Mutating a nanobody against a sigma factor

The target was a sigma-70 family RNA polymerase sigma factor.

Target sequence: MTAAPGPGPRNGPPLGSRPARAPSDGRDPHDPGVSLARAALAGDTLAIQDLLAHLAPYVARICGPIALDDGPDAAQEALVAVFRSLRTLREPAALYGWTRAIAVREAVRVARRAARARPAELADLPAPDDPELAADIRDVLTRLSPEHRAVLVLRDLEGLDERAASRLLDIPAGTVKSRLHRARESFRKAWSA

Starting nanobody, numbered sequentially along the chain: QVQLQESGGGLVQPGGSLRLSCAASGSISSFIFVGWYRQTPGNQRELVATIDSDGRTDYADSLKGRFTISRENAENTVYLQMNSLKPEDTAIYYCKYLLIGGRRPFATYWGQGTQVTVSS

A model of the two together, with the target as the first chain:
Amino acid sequence: MTAAPGPGPRNGPPLGSRPARAPSDGRDPHDPGVSLARAALAGDTLAIQDLLAHLAPYVARICGPIALDDGPDAAQEALVAVFRSLRTLREPAALYGWTRAIAVREAVRVARRAARARPAELADLPAPDDPELAADIRDVLTRLSPEHRAVLVLRDLEGLDERAASRLLDIPAGTVKSRLHRARESFRKAWSA
Amino acid sequence: QVQLQESGGGLVQPGGSLRLSCAASGSISSFIFVGWYRQTPGNQRELVATIDSDGRTDYADSLKGRFTISRENAENTVYLQMNSLKPEDTAIYYCKYLLIGGRRPFATYWGQGTQVTVSS
Repeated sequence: MTAAPGPGPRNGPPLGSRPARAPSDGRDPHDPGVSLARAALAGDTLAIQDLLAHLAPYVARICGPIALDDGPDAAQEALVAVFRSLRTLREPAALYGWTRAIAVREAVRVARRAARARPAELADLPAPDDPELAADIRDVLTRLSPEHRAVLVLRDLEGLDERAASRLLDIPAGTVKSRLHRARESFRKAWSA
Repeated sequence: QVQLQESGGGLVQPGGSLRLSCAASGSISSFIFVGWYRQTPGNQRELVATIDSDGRTDYADSLKGRFTISRENAENTVYLQMNSLKPEDTAIYYCKYLLIGGRRPFATYWGQGTQVTVSS
């Protein structure tokens, strides 16, 4: 399990001014999540709890932009889905890609359910002030579908190319491209205001 | 917190050139958009140029051909190359980032601004 000597804490969480990206894609055998996944697949139930705790920030980072105000609920439901689906993880090294797919699916599902539960008039009301987000940008985000926000997460946060995002979402690559274009044009117009 | 620092402004003669830069520091997440804006005295802030995370650019129609937005591949630094400067380009220039996936799901930040003055 512990492989050949690697660099020191290269798989540590981002610190300070480093860009917030997904954890490694599992190619580092010393990655804490990959090690926990290996132990969990071998039957260690304490490793399962530690794995879910380890994944929680990553899952929340994915779910938040997709489900917005319902992001915490989406993250909780996504972690439950990760737990229930753990036996479908074929290799420990695939942990983060596999988790990402579950989190995106669950976040879209939660966001769609929440949108049906809210009247349209309330869905259009401004969210409470957030000093880190311009109100007109928040308006654009709330009007985008969860599927458009999922494309933003996969492309701009997770750095997947159009083909990889297309496969994950099970939509044509042209649809990934057009959804990004529409979202980005909406942001540009809001910035001009 | 993310901090944006513009630099490269200053005094230049008409027809001259300047290159502005906007460096982001702090707890940086991924960005969706970066824009340059300018504000002249007595006027609203106007959009000059944008660049997205794929490197696609867009410009205000009146500035096409004279201004070029670009980014450094290594880090979160964006540039505005301004050529053939005119007195009408005198303004405070600001950068603005739209971020995804930081402490908040989305966040926007403005720079402090850098003065560009075009006069003889």

All structures and binding effects described here, however plausible, were computed rather than measured.

Round 1 made the mutations V34F and G101S. The nanobody's Val34, in CDR1, grazed target Trp191, and Gly101, in CDR3, lay near target Arg61 and Leu157. Predicted affinity was lower, so the starting design remained the parent, the best design so far. The variant could not be placed reliably, leaving the cause unclear.

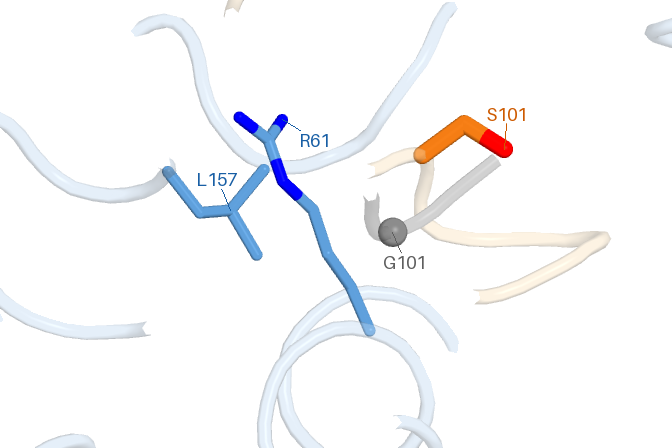
G101S beside target Arg61 and Leu157, with the old residue gray, the new one orange and the target's residues blue. Here and below, any dashes link polar atoms that lie close in one sampled model; a bond that most other predictions lack is treated as absent in the text.

Round 2 paired I28V with L98I. Ile28 in CDR1 brushed target Ser17 and Arg18, while Leu98 in CDR3 rested against target Phe187 and Trp191. This was a poorer predicted binder, with no dependable pose. Isoleucine branches closer to the backbone than leucine and may have fitted those rings less well.

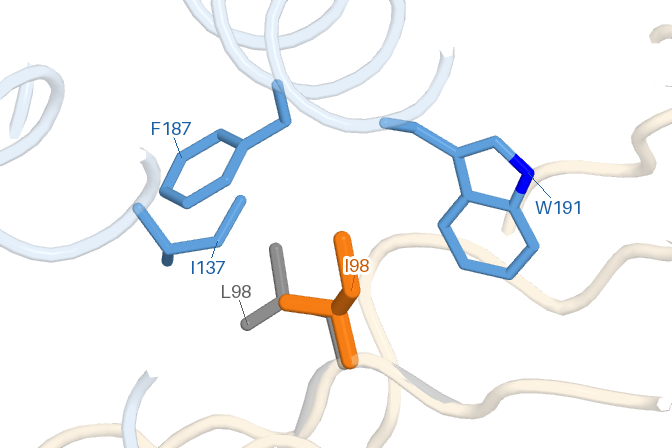
L98I with target Ile137, Phe187 and Trp191.

Round 3 tried D52Y and Y109H. Asp52 in CDR2 formed a salt bridge with target Arg184, and Tyr109 in CDR3 just reached target Glu132. Predicted binding was greatly reduced. The pose was uncertain, but losing the negative charge beside Arg184 was a plausible cause.

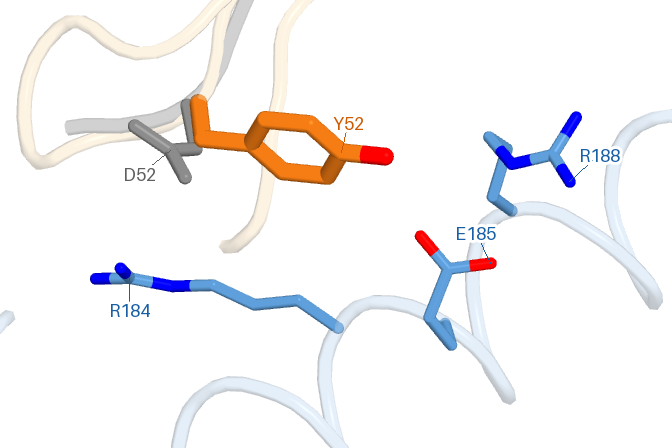
D52Y laid onto the parent's pose, with target Arg184, Glu185 and Arg188.

Round 4 combined D54W and I100L. Asp54 in CDR2 made salt bridges with target Arg155 and Arg184, while Ile100 in CDR3 nestled among target Pro65, Leu152, Val153, Asp156 and Leu157. Predicted affinity was far lower, and no trustworthy complex emerged. Either the lost charge or the reshaped hydrophobic side chain could have been responsible.

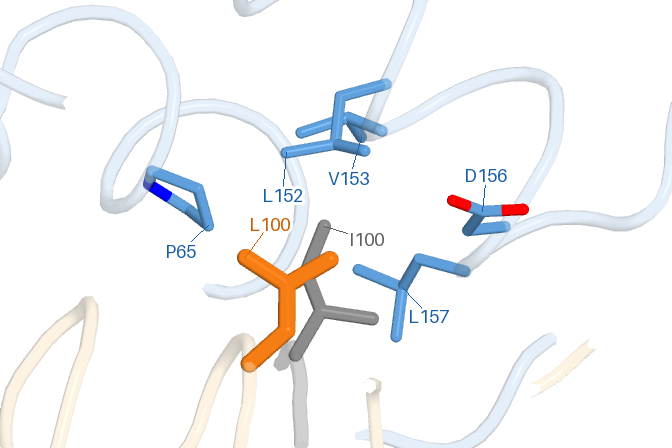
I100L among target Pro65, Leu152, Val153, Asp156 and Leu157.

Round 5 introduced V34I and P105I. Val34 sat at the edge of target Trp191, and Pro105 in CDR3 lay against target Gly64 and Pro65. The result was a much poorer predicted binder without a reliable pose. Proline restricts the backbone, so replacing it may have loosened the loop.

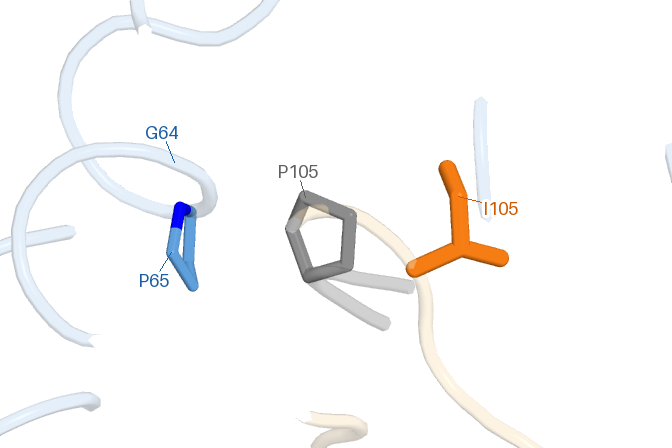
P105I beside target Gly64 and Pro65.

Round 6 joined S27T to L98I. Ser27 in CDR1 skimmed target Ser17, and Leu98 contacted target Phe187 and Trp191. Predicted binding was reduced, and the placement was doubtful. Two setbacks sharing L98I cast suspicion on that mutation, although it was never tested alone.

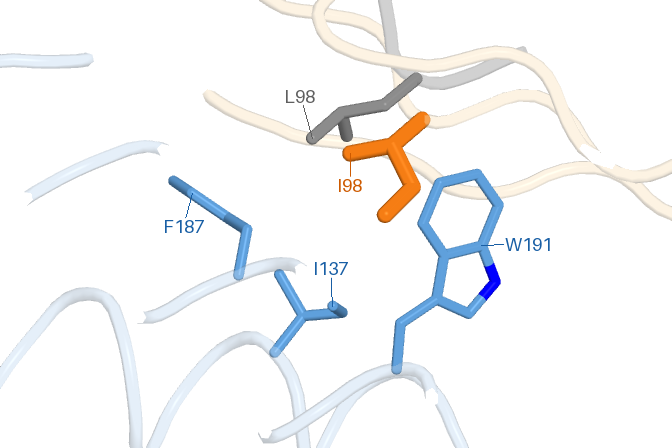
L98I near target Ile137, Phe187 and Trp191.

Round 7 made the single mutation F106Y in CDR3, where phenylalanine lay against target Pro65, Leu68 and Leu141. Predicted affinity was higher, and this variant became the parent. Tyrosine kept those contacts, reached target Leu133 and hydrogen-bonded to the backbone of Pro65. The nanobody's Thr108 also met target Ile137. The hydroxyl probably added a polar anchor while the ring continued to cover the hydrophobic patch.

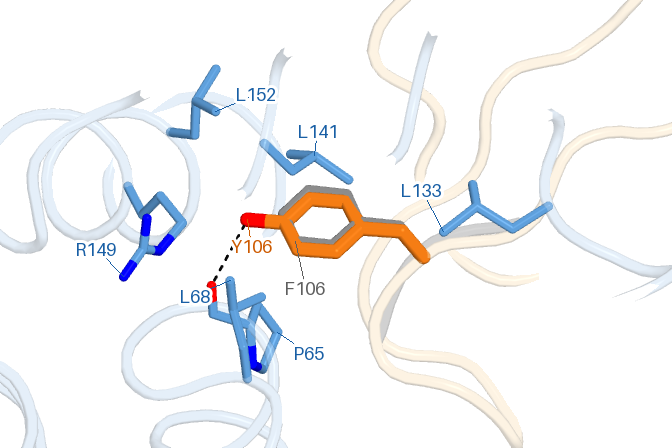
F106Y with target Pro65, Leu68, Leu133 and Leu141.

Round 8 changed CDR1 with S30G and F33M. Ser30 touched target Leu157, and Phe33 lay against target Arg184, Phe187, Arg188 and Trp191. Predicted binding was greatly improved, and both mutations were carried forward. In a shifted pose, Gly30 only grazed target Asp156 and Leu157, while Met33 kept the old ring's partners except Phe187. The nanobody's Ile32 gained contact with target Leu152, and its Ala107 eased away from target Glu132. A smaller residue and a more flexible one may have let the loop settle better, but neither could be credited alone.

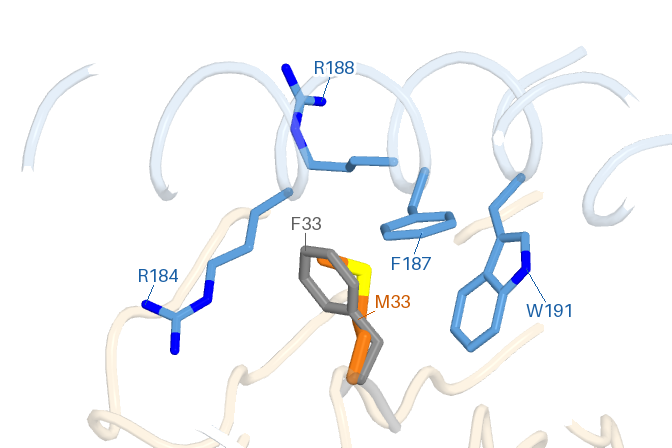
F33M with target Arg184, Phe187, Arg188 and Trp191.

Round 9 tested I100L by itself, at the position surrounded by target Pro65, Leu152, Val153, Asp156 and Leu157. The variant was a far poorer predicted binder than its parent. Leucine lost Leu152 and Val153, and framework Leu47 lost target Trp191. New packing of nanobody Thr50 against target Arg188 and nanobody Arg104 against target Glu132 did not compensate. Because leucine and isoleucine are isomers, this pocket apparently selected for shape as well as hydrophobicity.

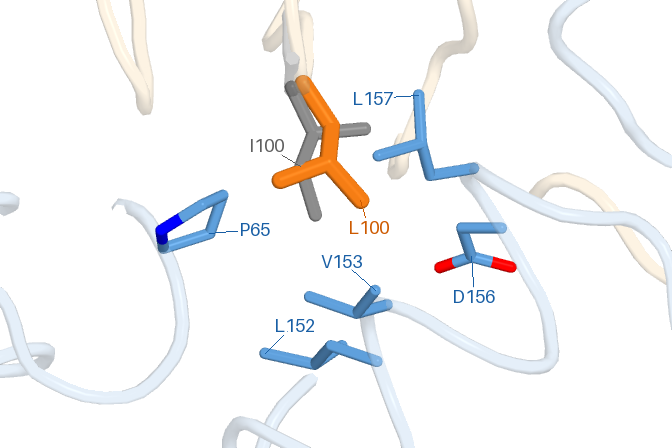
I100L with target Pro65, Leu152, Val153, Asp156 and Leu157.

Round 10 brought together V34A and T108D. Val34 scarcely reached target Trp191, while Thr108 in CDR3 touched target Ile137 and shared a backbone-to-backbone hydrogen bond with target Glu132. This was a better predicted binder and became the parent. Asp108 kept that bond, traded Ile137 for target Leu133 and hydrogen-bonded to the backbone of target Ala134. Ala34 remained peripheral. Elsewhere, nanobody Thr50 gained target Trp191, while Ile32 and Met33 lost target Leu152 and Arg184, respectively. The added hydrogen bond may have helped, though the mutations were not separated.

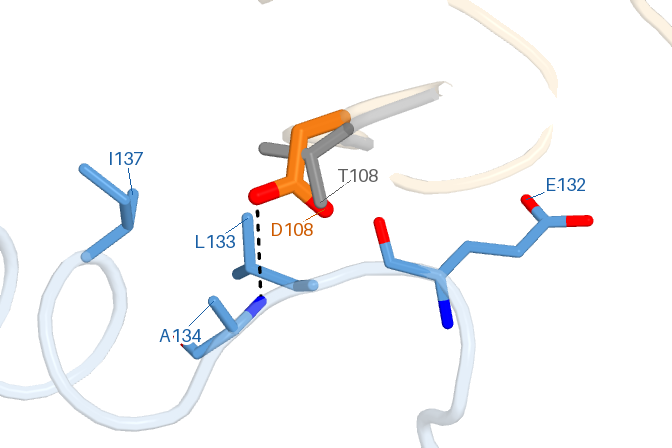
T108D beside target Glu132, Leu133, Ala134 and Ile137.

Round 11 tried D54Y and A107R. Asp54 paired with target Arg155 and Arg184, and Ala107 in CDR3 brushed target Glu132 and Leu133. Predicted affinity was much lower, with no convincing pose. As in round 4, an aromatic residue had replaced Asp54, suggesting that the arginines favored an acidic partner.

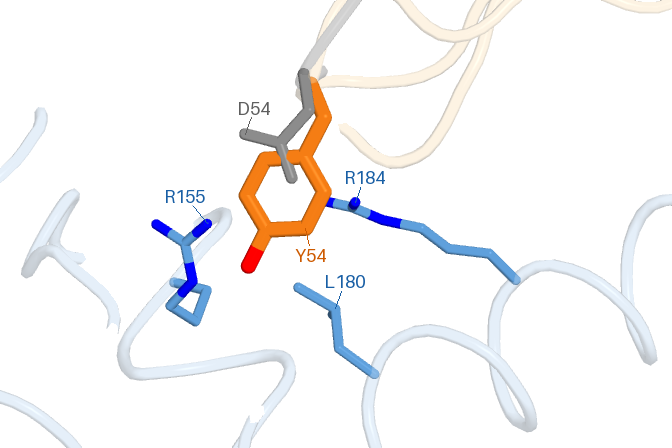
D54Y laid onto the parent's pose, with target Arg155, Leu180 and Arg184.

Round 12 combined G30P and S53F. Gly30 lay near target Asp156 and Leu157, while Ser53 in CDR2 hydrogen-bonded to target Asp156 and Arg184. Predicted binding was sharply reduced, and the complex was uncertain. Phenylalanine could not supply serine's hydroxyl, and proline may have strained CDR1.

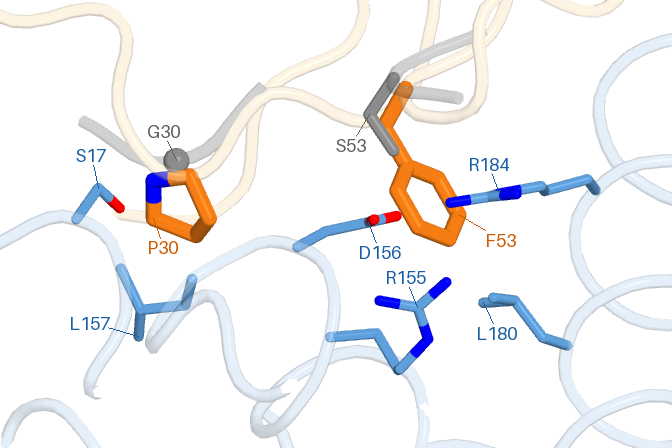
S53F and G30P laid onto the parent's pose, with target Asp156, Leu157 and Arg184.

Round 13 made Y106R and Y109F. Tyr106 covered target Pro65, Leu68, Leu133 and Leu141, and Tyr109 by now hydrogen-bonded to target Glu132. A much poorer predicted binder resulted, lacking a dependable pose. A charge probably suited the leucine-rich patch badly, and removing the hydroxyl of Tyr109 may have added to the cost.

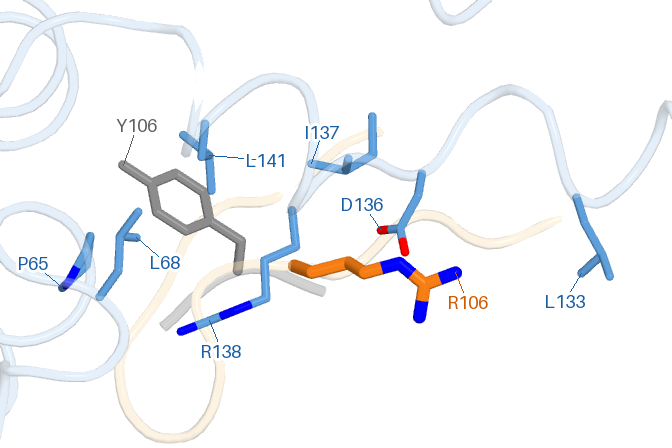
Y106R with target Pro65, Leu68, Leu133 and Leu141.

Round 14 paired L98N with D108M. Leu98 rested on target Phe187 and Trp191, and Asp108 held the target loop from Glu132 to Ala134. Predicted affinity was far lower. No reliable structure showed why, but a polar residue at a hydrophobic site and a hydrophobic one at a hydrogen-bonding site were both plausible mismatches.

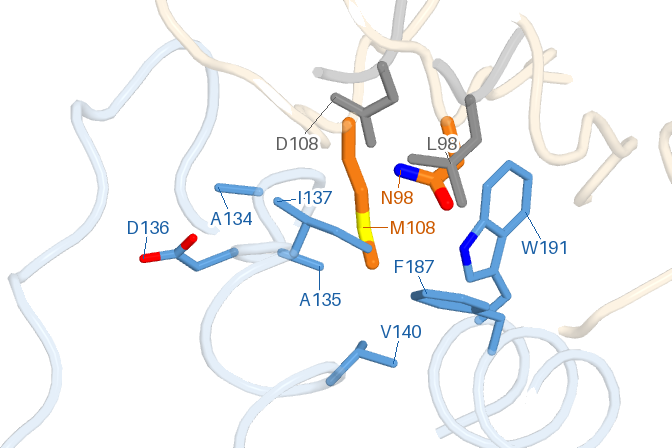
D108M and L98N with target Ala134, Ile137, Phe187 and Trp191.

Round 15 introduced Y97W in CDR3, where tyrosine made only glancing contact with target Trp191. Predicted binding was essentially unchanged, and the parent was retained. Tryptophan was equally marginal, suggesting that the larger ring had little to offer there.

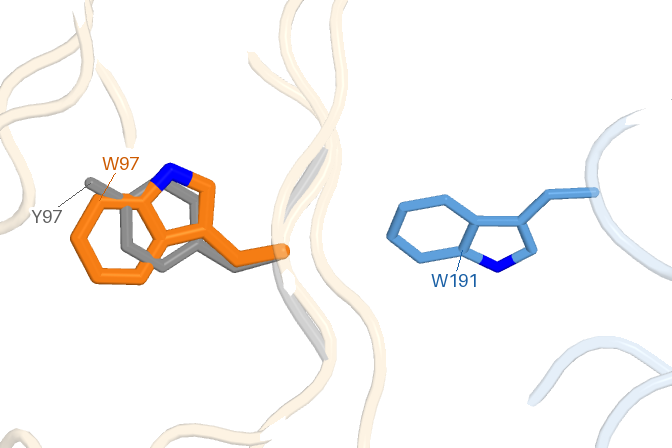
Y97W beside target Trp191.

Round 16 tested L98A and D108S, altering the leucine against target Phe187 and Trp191 and the aspartate along target Glu132, Leu133 and Ala134. Predicted binding was greatly reduced. The pose moved, Ala98 kept only Trp191, and Ser108 hydrogen-bonded instead to target Asp136 and the Leu133 backbone. Among other changes, nanobody Lys96 gained a salt bridge with Asp136, but Ile100 lost target Leu152 and Asp156. The new polar contacts apparently could not offset the lost packing.

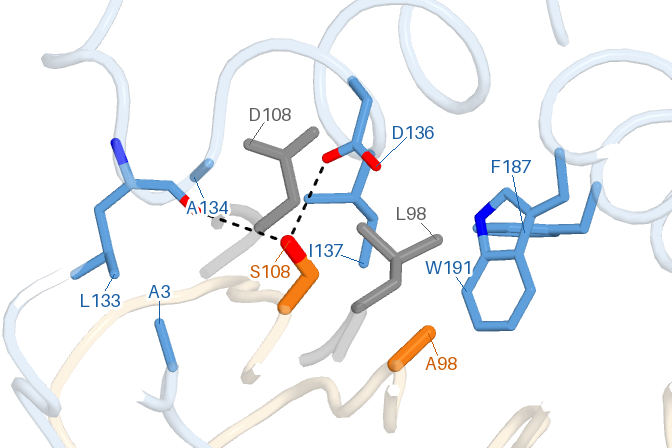
D108S and L98A with target Leu133, Ala134, Asp136, Phe187 and Trp191.

Round 17 combined I100F and R104D. Ile100 filled the pocket by target Leu152 and Val153, and Arg104 in CDR3 formed a salt bridge with target Asp130. The variant was a far poorer predicted binder. In its altered pose, Phe100 had left the pocket for target Ala101, and Asp104 merely grazed target Arg105. Excess bulk, repulsion from Asp130 or both may have displaced the nanobody.

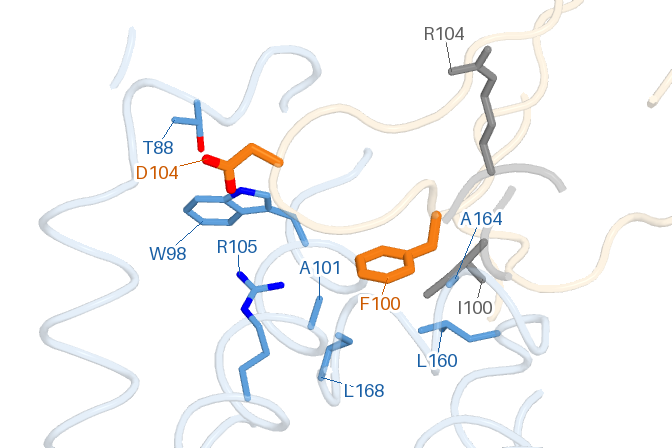
I100F and R104D, with the parent laid onto the new pose near target Trp98, Ala101 and Arg105.

Round 18 made Y106R and Y109S, replacing the tyrosine on target Pro65 and its neighboring leucines and the tyrosine bonded to target Glu132. Predicted affinity was much lower, and the placement was unreliable. The echo of round 13 implicated the arginine, although both variants also removed the phenol group of Tyr109.

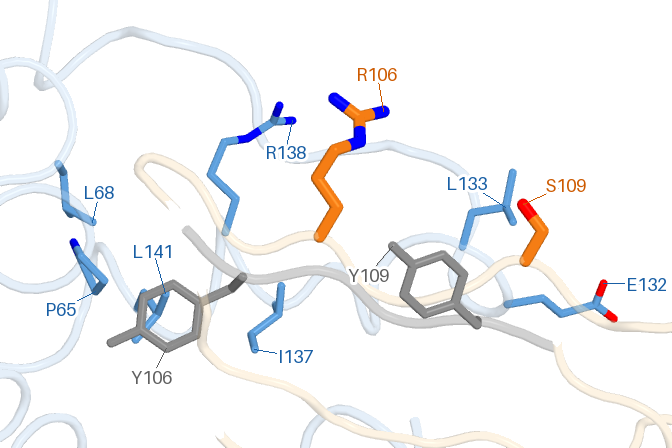
Y106R and Y109S with target Pro65, Leu68, Glu132, Leu133 and Leu141.

The best design overall came from round 10. Carrying S30G, F33M, V34A, F106Y and T108D, it was a far better predicted binder than the starting nanobody, with a confidently modelled interface.

Final sequence: QVQLQESGGGLVQPGGSLRLSCAASGSISGFIMAGWYRQTPGNQRELVATIDSDGRTDYADSLKGRFTISRENAENTVYLQMNSLKPEDTAIYYCKYLLIGGRRPYADYWGQGTQVTVSS

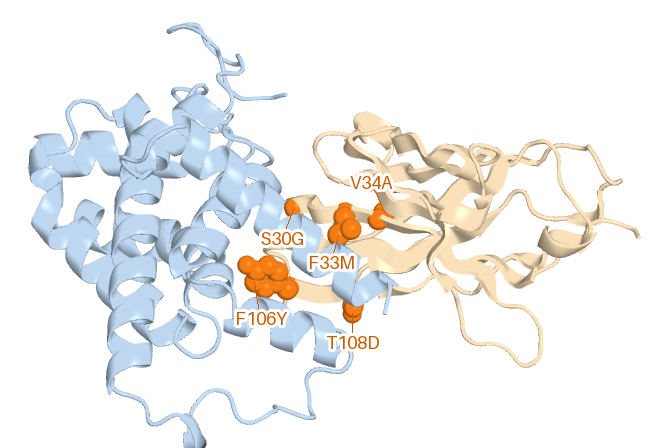
The final complex, with the target pale blue, the nanobody pale orange and the side chains that differ from the start as orange spheres.

Against this target, the predictions favored closely fitted hydrophobic side chains in CDR3. The clearest evidence, from single mutations, supported isoleucine at 100 for the pocket by target Leu152 and Val153, and tyrosine at 106 to cover the target's leucine patch while bonding to its Pro65 backbone. Paired mutations suggested leucine at 98 and flexible methionine at 33 against target Phe187 and Trp191, with glycine at 30, alanine at 34 and proline at 105.

Around that core, the predictions favored complementary polar groups, again on evidence from pairs. The nanobody's Asp52, Ser53 and Asp54 faced target Arg155, Asp156 and Arg184, while its Arg104, Asp108 and Tyr109 engaged the target loop from Asp130 to Ala134. The changes to avoid appeared to be aromatic residues at 52 to 54, reshaped side chains at 98 or 100, a reversed charge at 104 and a positive charge at 106.